Scientist: One glutamate on this target sits on a helix between an aspartate and an alanine, where charged and nonpolar surfaces meet. The target is a bacterial HMA domain-containing protein: MGISQEYAVRGMTCDHCVIAVTEEISALSGVISVDVDLVVNGNSRVSVASEHPLDANLVRVAVDEAGYEISD

The starting binder is an antibody Fv: VH: EVQLVESGGGLVKPGGSLRLSCAASGFTLSDYRMHWVRQTPEKRLEWVATIDRKGILTYFPDSVKGRFTISRDNAKNSLYLQMNSLRAEDTAVYYCARAPRARGDDLYRAMDVWGQGTTVTVSS VL: DIVMTQTPLSLSVTPGQPASISCKSSQRLLRLYNYNSLNWYLQKPGQSPQLLIYYASNRASGVPDRFSGSGSGTDFTLKISRVEAEDVGVYYCMQTLKYPYTFGGGTKVEIK

Backbone model:
């Protein structure tokens, strides 16, 4: 029904970072839910459930808008 | 001094088009998410558009989606609203507004700086 | 869409007396970590709106401490402990939980 994609996001340091990333990704078209496993001083795991595959560039822009970066 | 100045309002017939501009000074526009908000003659406030810092992600309410386009030229420190297929209910004072980008420990998404507004009247 | 309902439509207040404005949302505005996505603005006569309160209870920079916001979930209140002449205008609540962002209908505050 839906699909799940995972992203590594660096620079997240606190629970407030989780809220910001969740809000920006959730605003993208087709996003159902966002789950964040926070890792301070490393890459946090961001799991996104969506109706369709998300454009990787739009996800990257959303993460940047929240103040963080996707790790390649 | 931080300032936003809107321009481009005027009188237009239904079905017409207008392009609004918002000139920013005293800050670097590219650091901020930007909005357009309009105020009807009845003094109700309506959110009209949002654009991300890079001009890639845009958001609109259903009432204007497909008719309005928001854009920015960060090199010119300017924000734009293209309004097409205008209707009487689009008559309003149009404000541009700045919302600080989210930072890790800063959760607010308030519109902290507003322009003075530019008036759009859509009438036969 | 989240409907924001403000009451009363207008207030006439004797200088130095308190005022209280209600804003109710059709959906809960509470986020993780007990943050409510509700802002308050004041539009003074002849001016554009200015931010007063963000996240329901935090005063914006430069806003006097006679302004306070409270509430959670669906019911929010803006209080002015002692109304001054400079406080006249129209007060609006706004939710930023989800698009489309929506405003309350406004509450006009006057001095009698």
């Amino acid at each position: 029904m839906g699909i799940s994609q995972e992203y590594a996001v660096r620079g997240m340091t606190c629970d407030h970072c989780v809220i910001a990333v969740t809000e920006e990704i959730s605003a993208l078209s087709g996003v159902i839910s966002v789950d964040v496993d926070l890792v301070v001083n490393g890459n946090s795991r961001v799991s996104v459930a969506s109706e369709h595959p998300l454009d990787a560039n739009l996800v990257r822009v959303a993460v940047d808008e929240a103040g963080y970066e996707i790790s390649d | 001094e931080v300032q936003l100045v809107e321009s481009g309002g005027g009188l237009v017939k239904p079905g017409g088009s207008l392009r609004l501009s918002c000139a920013a000074s005293g800050f670097t526009l590219s650091d901020y998410r930007m909005h357009w908000v309009r105020q009807t003659p009845e003094k109700r406030l309506e959110w009209v558009a949002t654009i991300d810092r890079k001009g890639i992600l845009t958001y609109f309410p259903d009432s204007v989606k497909g008719r309005f386009t928001i854009s920015r030229d960060n090199a010119k420190n300017s924000l734009y609203l293209q309004m097409n297929s205008l209707r009487a209910e689009d008559t309003a004072v149009y404000y541009c507004a700045r919302a600080p980008r989210a930072r890790g420990d800063d959760l607010y998404r308030a519109m902290d700086v507003w322009g003075q507004g530019t008036t759009v009247t859509v009438s036969s | 869409d989240i409907v924001m309902t403000q009451t009363p439509l207008s207030l006439s207040v004797t200088p130095g007396q308190p005022a209280s404005i209600s804003c109710k949302s059709s959906q809960r505005l509470l986020r993780l970590y007990n943050y409510n996505s509700l802002n308050w603005y004041l539009q003074k006569p002849g001016q554009s709106p200015q931010l007063l309160i963000y996240y329901a209870s935090n005063r914006a920079s430069g806003v006097p401490d006679r302004f306070s916001g409270s509430g959670s979930g669906t019911d929010f209140t803006l209080k002015i402990s002692r109304v001054e002449a400079e406080d006249v205008g129209v007060y609006y609540c706004m939710q930023t939980l989800k698009y489309p962002y929506t405003f309350g209908g406004g509450t006009k505050v006057e001095i009698k």

How should I read the site?

Colleague: That glutamate is Glu65. Numbering is sequential along each chain; binder residues carry VH or VL, and all others are the target's. Every structure and outcome here is a computed prediction, not a laboratory measurement. Each mutant is built on the running best and compared with it.

Scientist: Which way does VH R109H shift affinity?

Colleague: Neither way appreciably, by prediction. In CDR-H3, histidine trades arginine's salt bridges to Glu23 and Glu24 for a hydrogen bond to Glu23, against which it still rests. VH Tyr108 gains a hydrogen bond to Glu24, perhaps compensating.

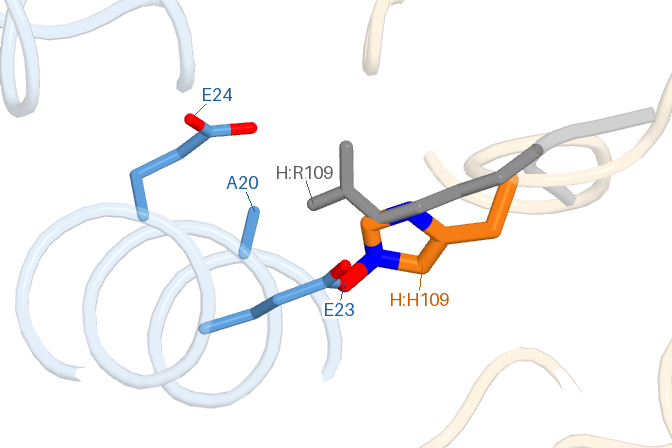
VH R109H is shown near Ala20, Glu23 and Glu24, with the old side chain gray, the new one orange and target residues blue. In every panel, a dashed line is a polar contact in that particular model; the text counts only contacts that most of the models share.

Scientist: What does VL N36Q do to binding?

Colleague: It leaves predicted binding about the same. Neither amide at this CDR-L1 position holds a lasting contact with the target.

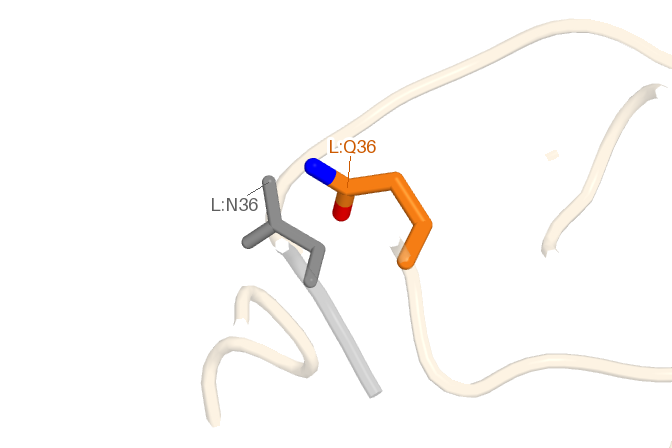
VL N36Q is shown with no target residue close enough to draw.

Scientist: Does VH R101F improve complementarity?

Colleague: No, modelled binding is essentially unchanged. This CDR-H3 arginine only grazes Asp64, Glu65 and Gly67, so its charge probably contributes little, and phenylalanine finds no stable partner.

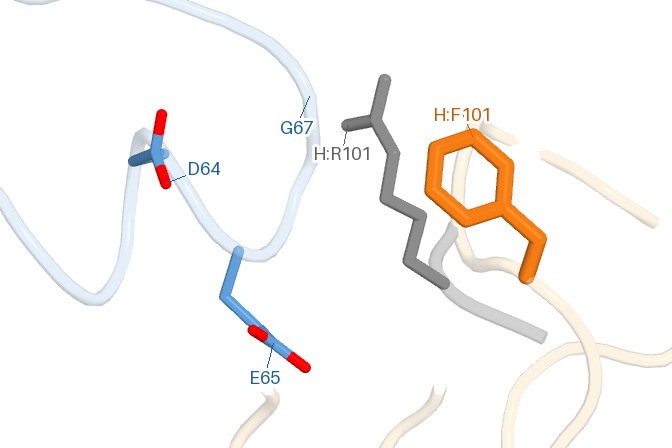
VH R101F is shown near Asp64, Glu65 and Gly67.

Scientist: Can VH A102T out-bind the running best?

Colleague: No, the prediction is a tie. Like alanine, threonine in this part of CDR-H3 merely brushes Glu65, Ala66 and Gly67.

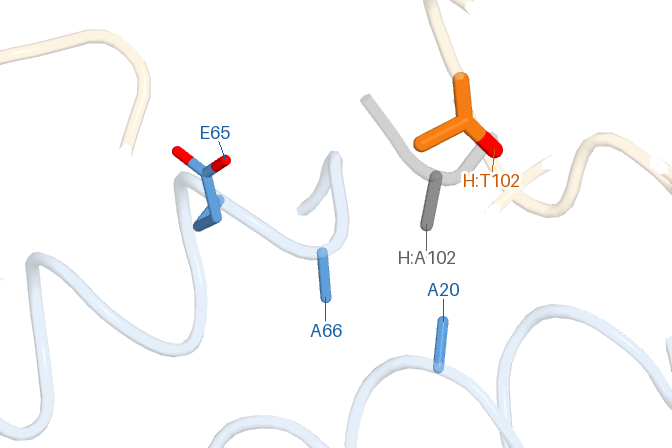
VH A102T is shown near Ala20, Glu65 and Ala66.

Scientist: Where does VH R33N move affinity?

Colleague: Sharply downward, by prediction. The CDR-H1 arginine forms salt bridges with Glu24 and Glu65, while the mutant has no reliable placement on the target. A short, neutral asparagine presumably cannot hold those acids.

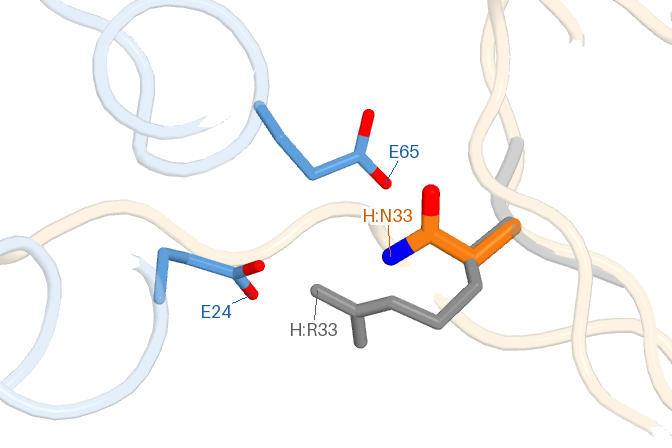
VH R33N is laid onto the earlier design's pose beside Glu24 and Glu65.

Scientist: Explain what VH D52T does to binding.

Colleague: It enhances predicted binding and becomes the running best. Aspartate in CDR-H2 puts a negative charge beside Glu65, whereas neutral threonine nestles against it, probably relieving repulsion. VL Tyr33 also picks up Val18, though that happens in tied mutants too.

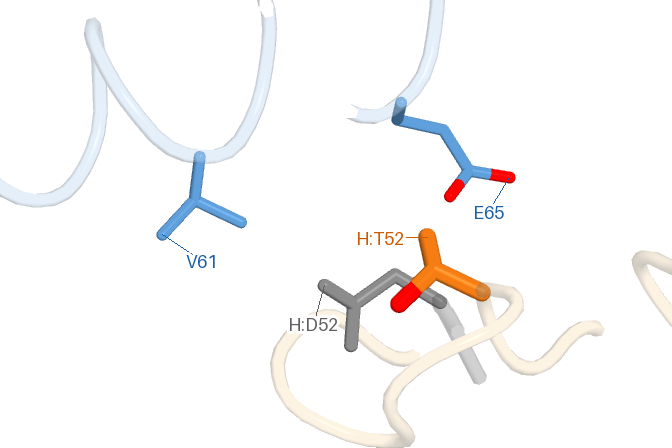
VH D52T is shown near Val61 and Glu65.

Scientist: Does VH Y108R improve the fit?

Colleague: No, expected binding stays level. Neither side chain engages the target consistently from this CDR-H3 position, and a new backbone hydrogen bond from VH Asp105 to His16 brings no evident benefit.

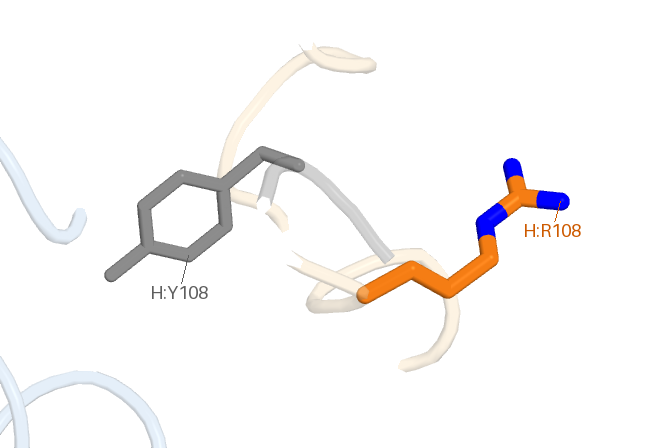
VH Y108R is shown with the old binder laid onto the new pose and no target residue close enough to draw.

Scientist: Can VH K54R with VH R103F beat the running best?

Colleague: No, it is predicted to fall far short. In the running best, VH Lys54 in CDR-H2 pairs with Asp64, and VH Arg103 in CDR-H3 hydrogen-bonds to the Gly67 backbone. Disturbing either could matter, but the mutant's pose is uncertain and neither replacement is tested alone.

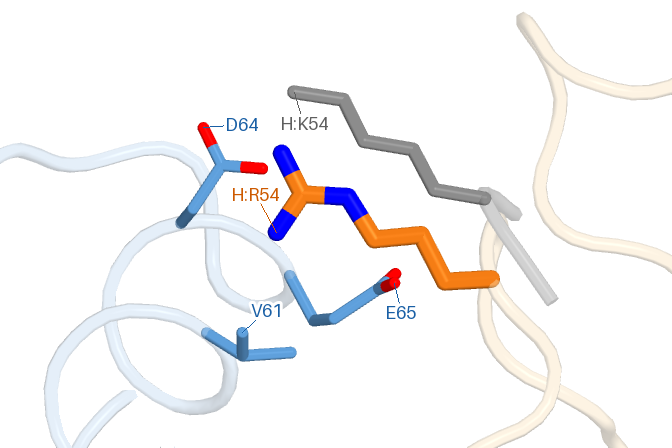
VH K54R is shown near Val61, Asp64 and Glu65.

Scientist: In which direction does VH I56L shift affinity?

Colleague: Neither; computed affinity is about the same. Both isomers lie against Val61 from CDR-H2, suggesting that branching matters little here.

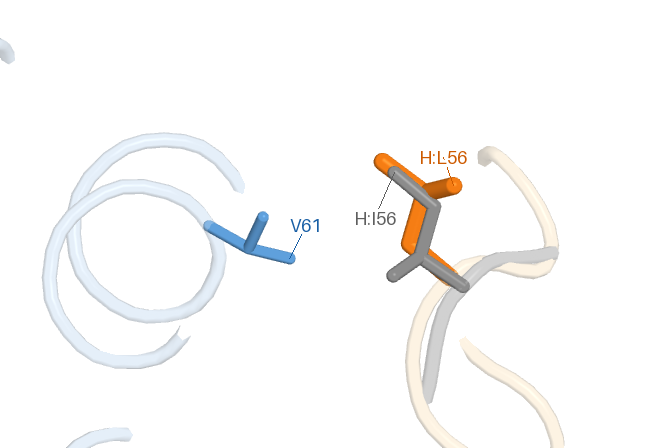
VH I56L is shown beside Val61.

Scientist: How does VH L57Y affect binding?

Colleague: It severely impairs predicted binding. The CDR-H2 leucine fits against nonpolar Leu28, Val61 and Ala62, but the mutant cannot be placed with confidence. Tyrosine's bulk or its hydroxyl might be responsible.

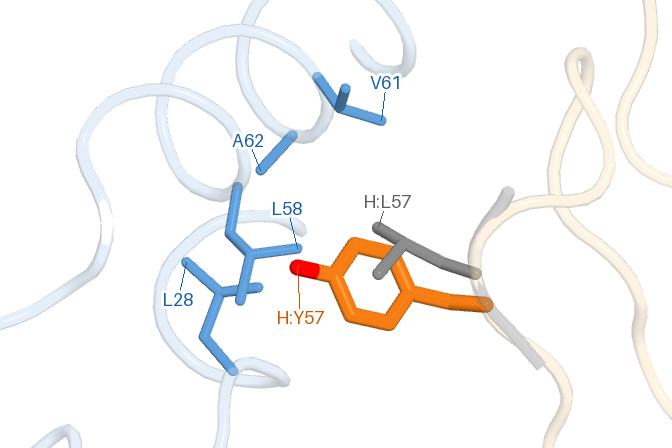
VH L57Y is shown near Leu28, Leu58, Val61 and Ala62.

Scientist: Does VH L57F complement that patch better than leucine?

Colleague: No, modelled binding is again far worse, with no dependable pose. Phenylalanine lacks the hydroxyl, so the likelier problem is a large, rigid ring on a surface suited to leucine.

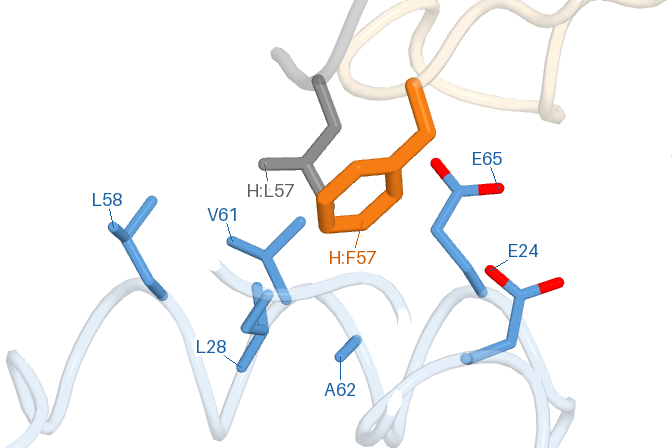
VH L57F is shown near Glu24, Leu28, Leu58, Val61, Ala62 and Glu65.

Scientist: Can VL Y99D out-bind the running best?

Colleague: No, it falls far short in the prediction. The CDR-L3 tyrosine covers Ala27, and the mutant has no convincing pose. Aspartate removes the ring and brings negative charge toward an acidic target; both may hurt.

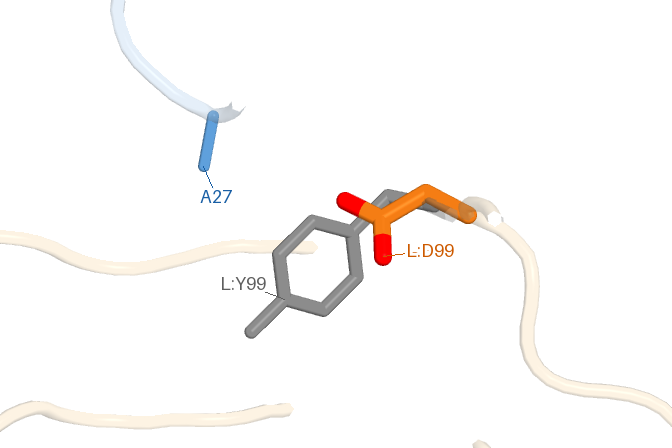
VL Y99D is shown beside Ala27.

Scientist: Which way do VH I56W and VH R109Y together move affinity?

Colleague: Downward; predicted affinity drops. Tryptophan still meets Val61 and tyrosine still meets Glu23, but the salt bridges to Glu23 and Glu24 disappear. VH R109H loses those without penalty, so added bulk at either position may be the cause.

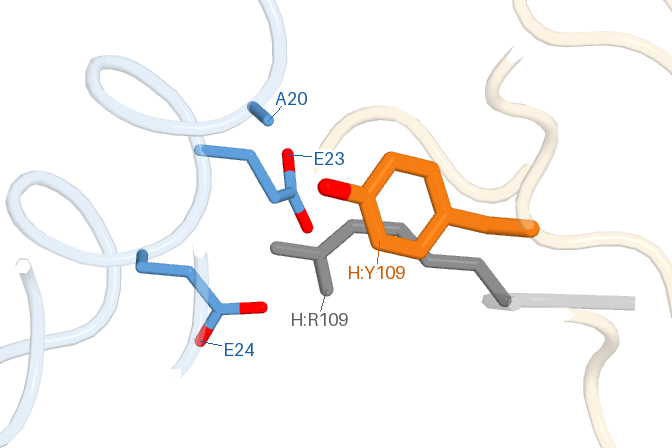
VH R109Y is shown near Ala20, Glu23 and Glu24.

Scientist: What do VL R31I and VL Y33F together do to binding?

Colleague: They enhance predicted binding, and both CDR-L1 replacements join the running best. VL Arg31 pairs with Glu23 in the starting design but has no stable partner by this stage, whereas isoleucine settles against Ile19. Phenylalanine keeps tyrosine's contacts with Asp15, Val18 and Ile19. Fuller nonpolar cover of Ile19 plausibly helps, though neither replacement can take the credit alone.

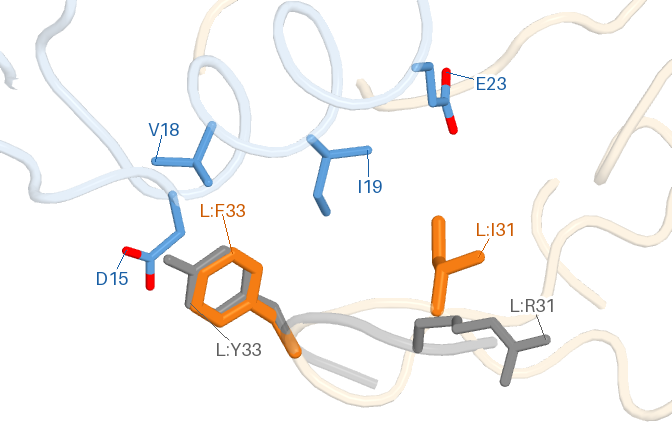
VL Y33F and VL R31I are shown near Asp15, Val18, Ile19 and Glu23.

Scientist: Does VH D106R with VH R109N improve complementarity?

Colleague: No, computed binding is about unchanged. In CDR-H3, VH Asp106 only skims His16, and its replacement makes no lasting contact. VH Asn109 gives up the salt bridges but hydrogen-bonds to Glu23, while VH Tyr108 leans onto Glu24, much as in the histidine mutant.

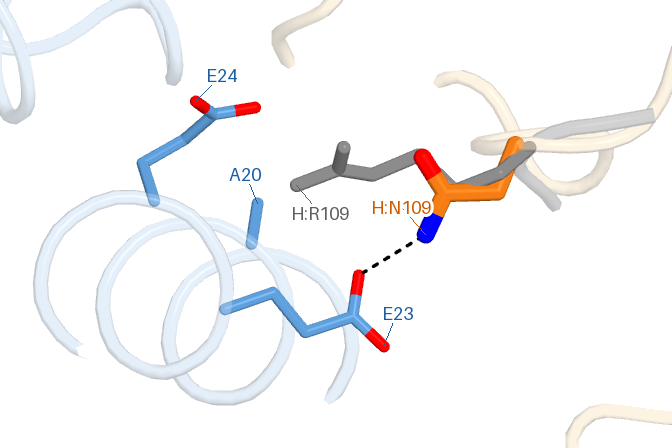
VH R109N is shown near Ala20, Glu23 and Glu24.

Scientist: Can VH R33K out-bind the running best?

Colleague: Yes, it is predicted to, and it is kept. Lysine preserves the salt bridges to Glu24 and Glu65 and still lies against Glu65, so its own contacts do not explain the gain. Elsewhere, VH Arg103 gains a hydrogen bond to the Gly67 backbone and VH Tyr108 meets Glu24. Perhaps the smaller charged group lets CDR-H3 settle closer.

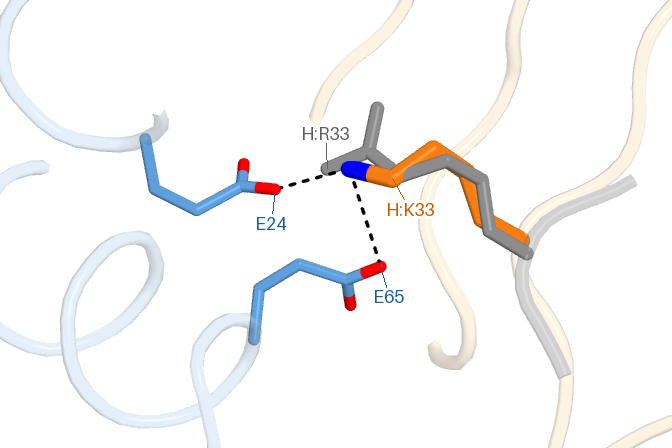
VH R33K is shown beside Glu24 and Glu65.

Scientist: Which design is best overall?

Colleague: The one carrying VH R33K, VH D52T, VL R31I and VL Y33F: VH: EVQLVESGGGLVKPGGSLRLSCAASGFTLSDYKMHWVRQTPEKRLEWVATITRKGILTYFPDSVKGRFTISRDNAKNSLYLQMNSLRAEDTAVYYCARAPRARGDDLYRAMDVWGQGTTVTVSS VL: DIVMTQTPLSLSVTPGQPASISCKSSQRLLILFNYNSLNWYLQKPGQSPQLLIYYASNRASGVPDRFSGSGSGTDFTLKISRVEAEDVGVYYCMQTLKYPYTFGGGTKVEIK

Its predicted binding is far better than the starting design's, with moderate confidence in the modelled interface.

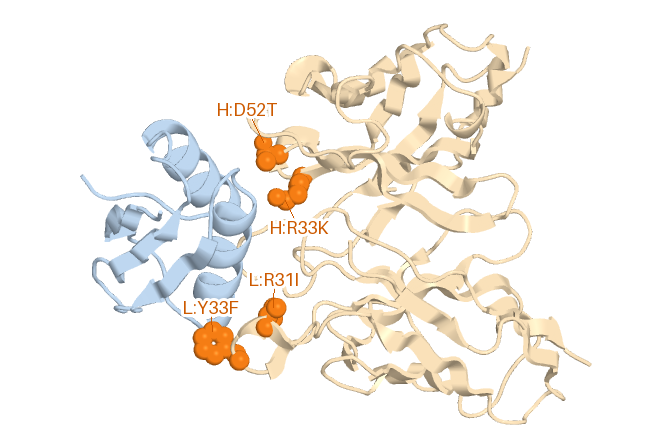
The whole final complex is shown with the target pale blue, the binder pale orange and side chains that differ from the start as orange spheres.

Scientist: What does this target want from a binder?

Colleague: The predictions favor positive charge facing Glu24, Asp64 and Glu65, supplied by VH Lys33, VH Arg53 and VH Lys54, with neutral VH Thr52 alongside. They also favor fitted nonpolar contacts: aliphatic VH Ile56 and VH Leu57 around Val61, the VL Tyr99 ring on Ala27, and VL Ile31 with VL Phe33 over Ile19. VH position 109 is more tolerant, accepting arginine or a side chain that hydrogen-bonds to Glu23.

They argue against a short neutral residue at VH position 33, aromatic rings at VH position 57, and aspartate at VH position 52 or VL position 99. They also disfavor pairing VH K54R with VH R103F, or VH I56W with VH R109Y.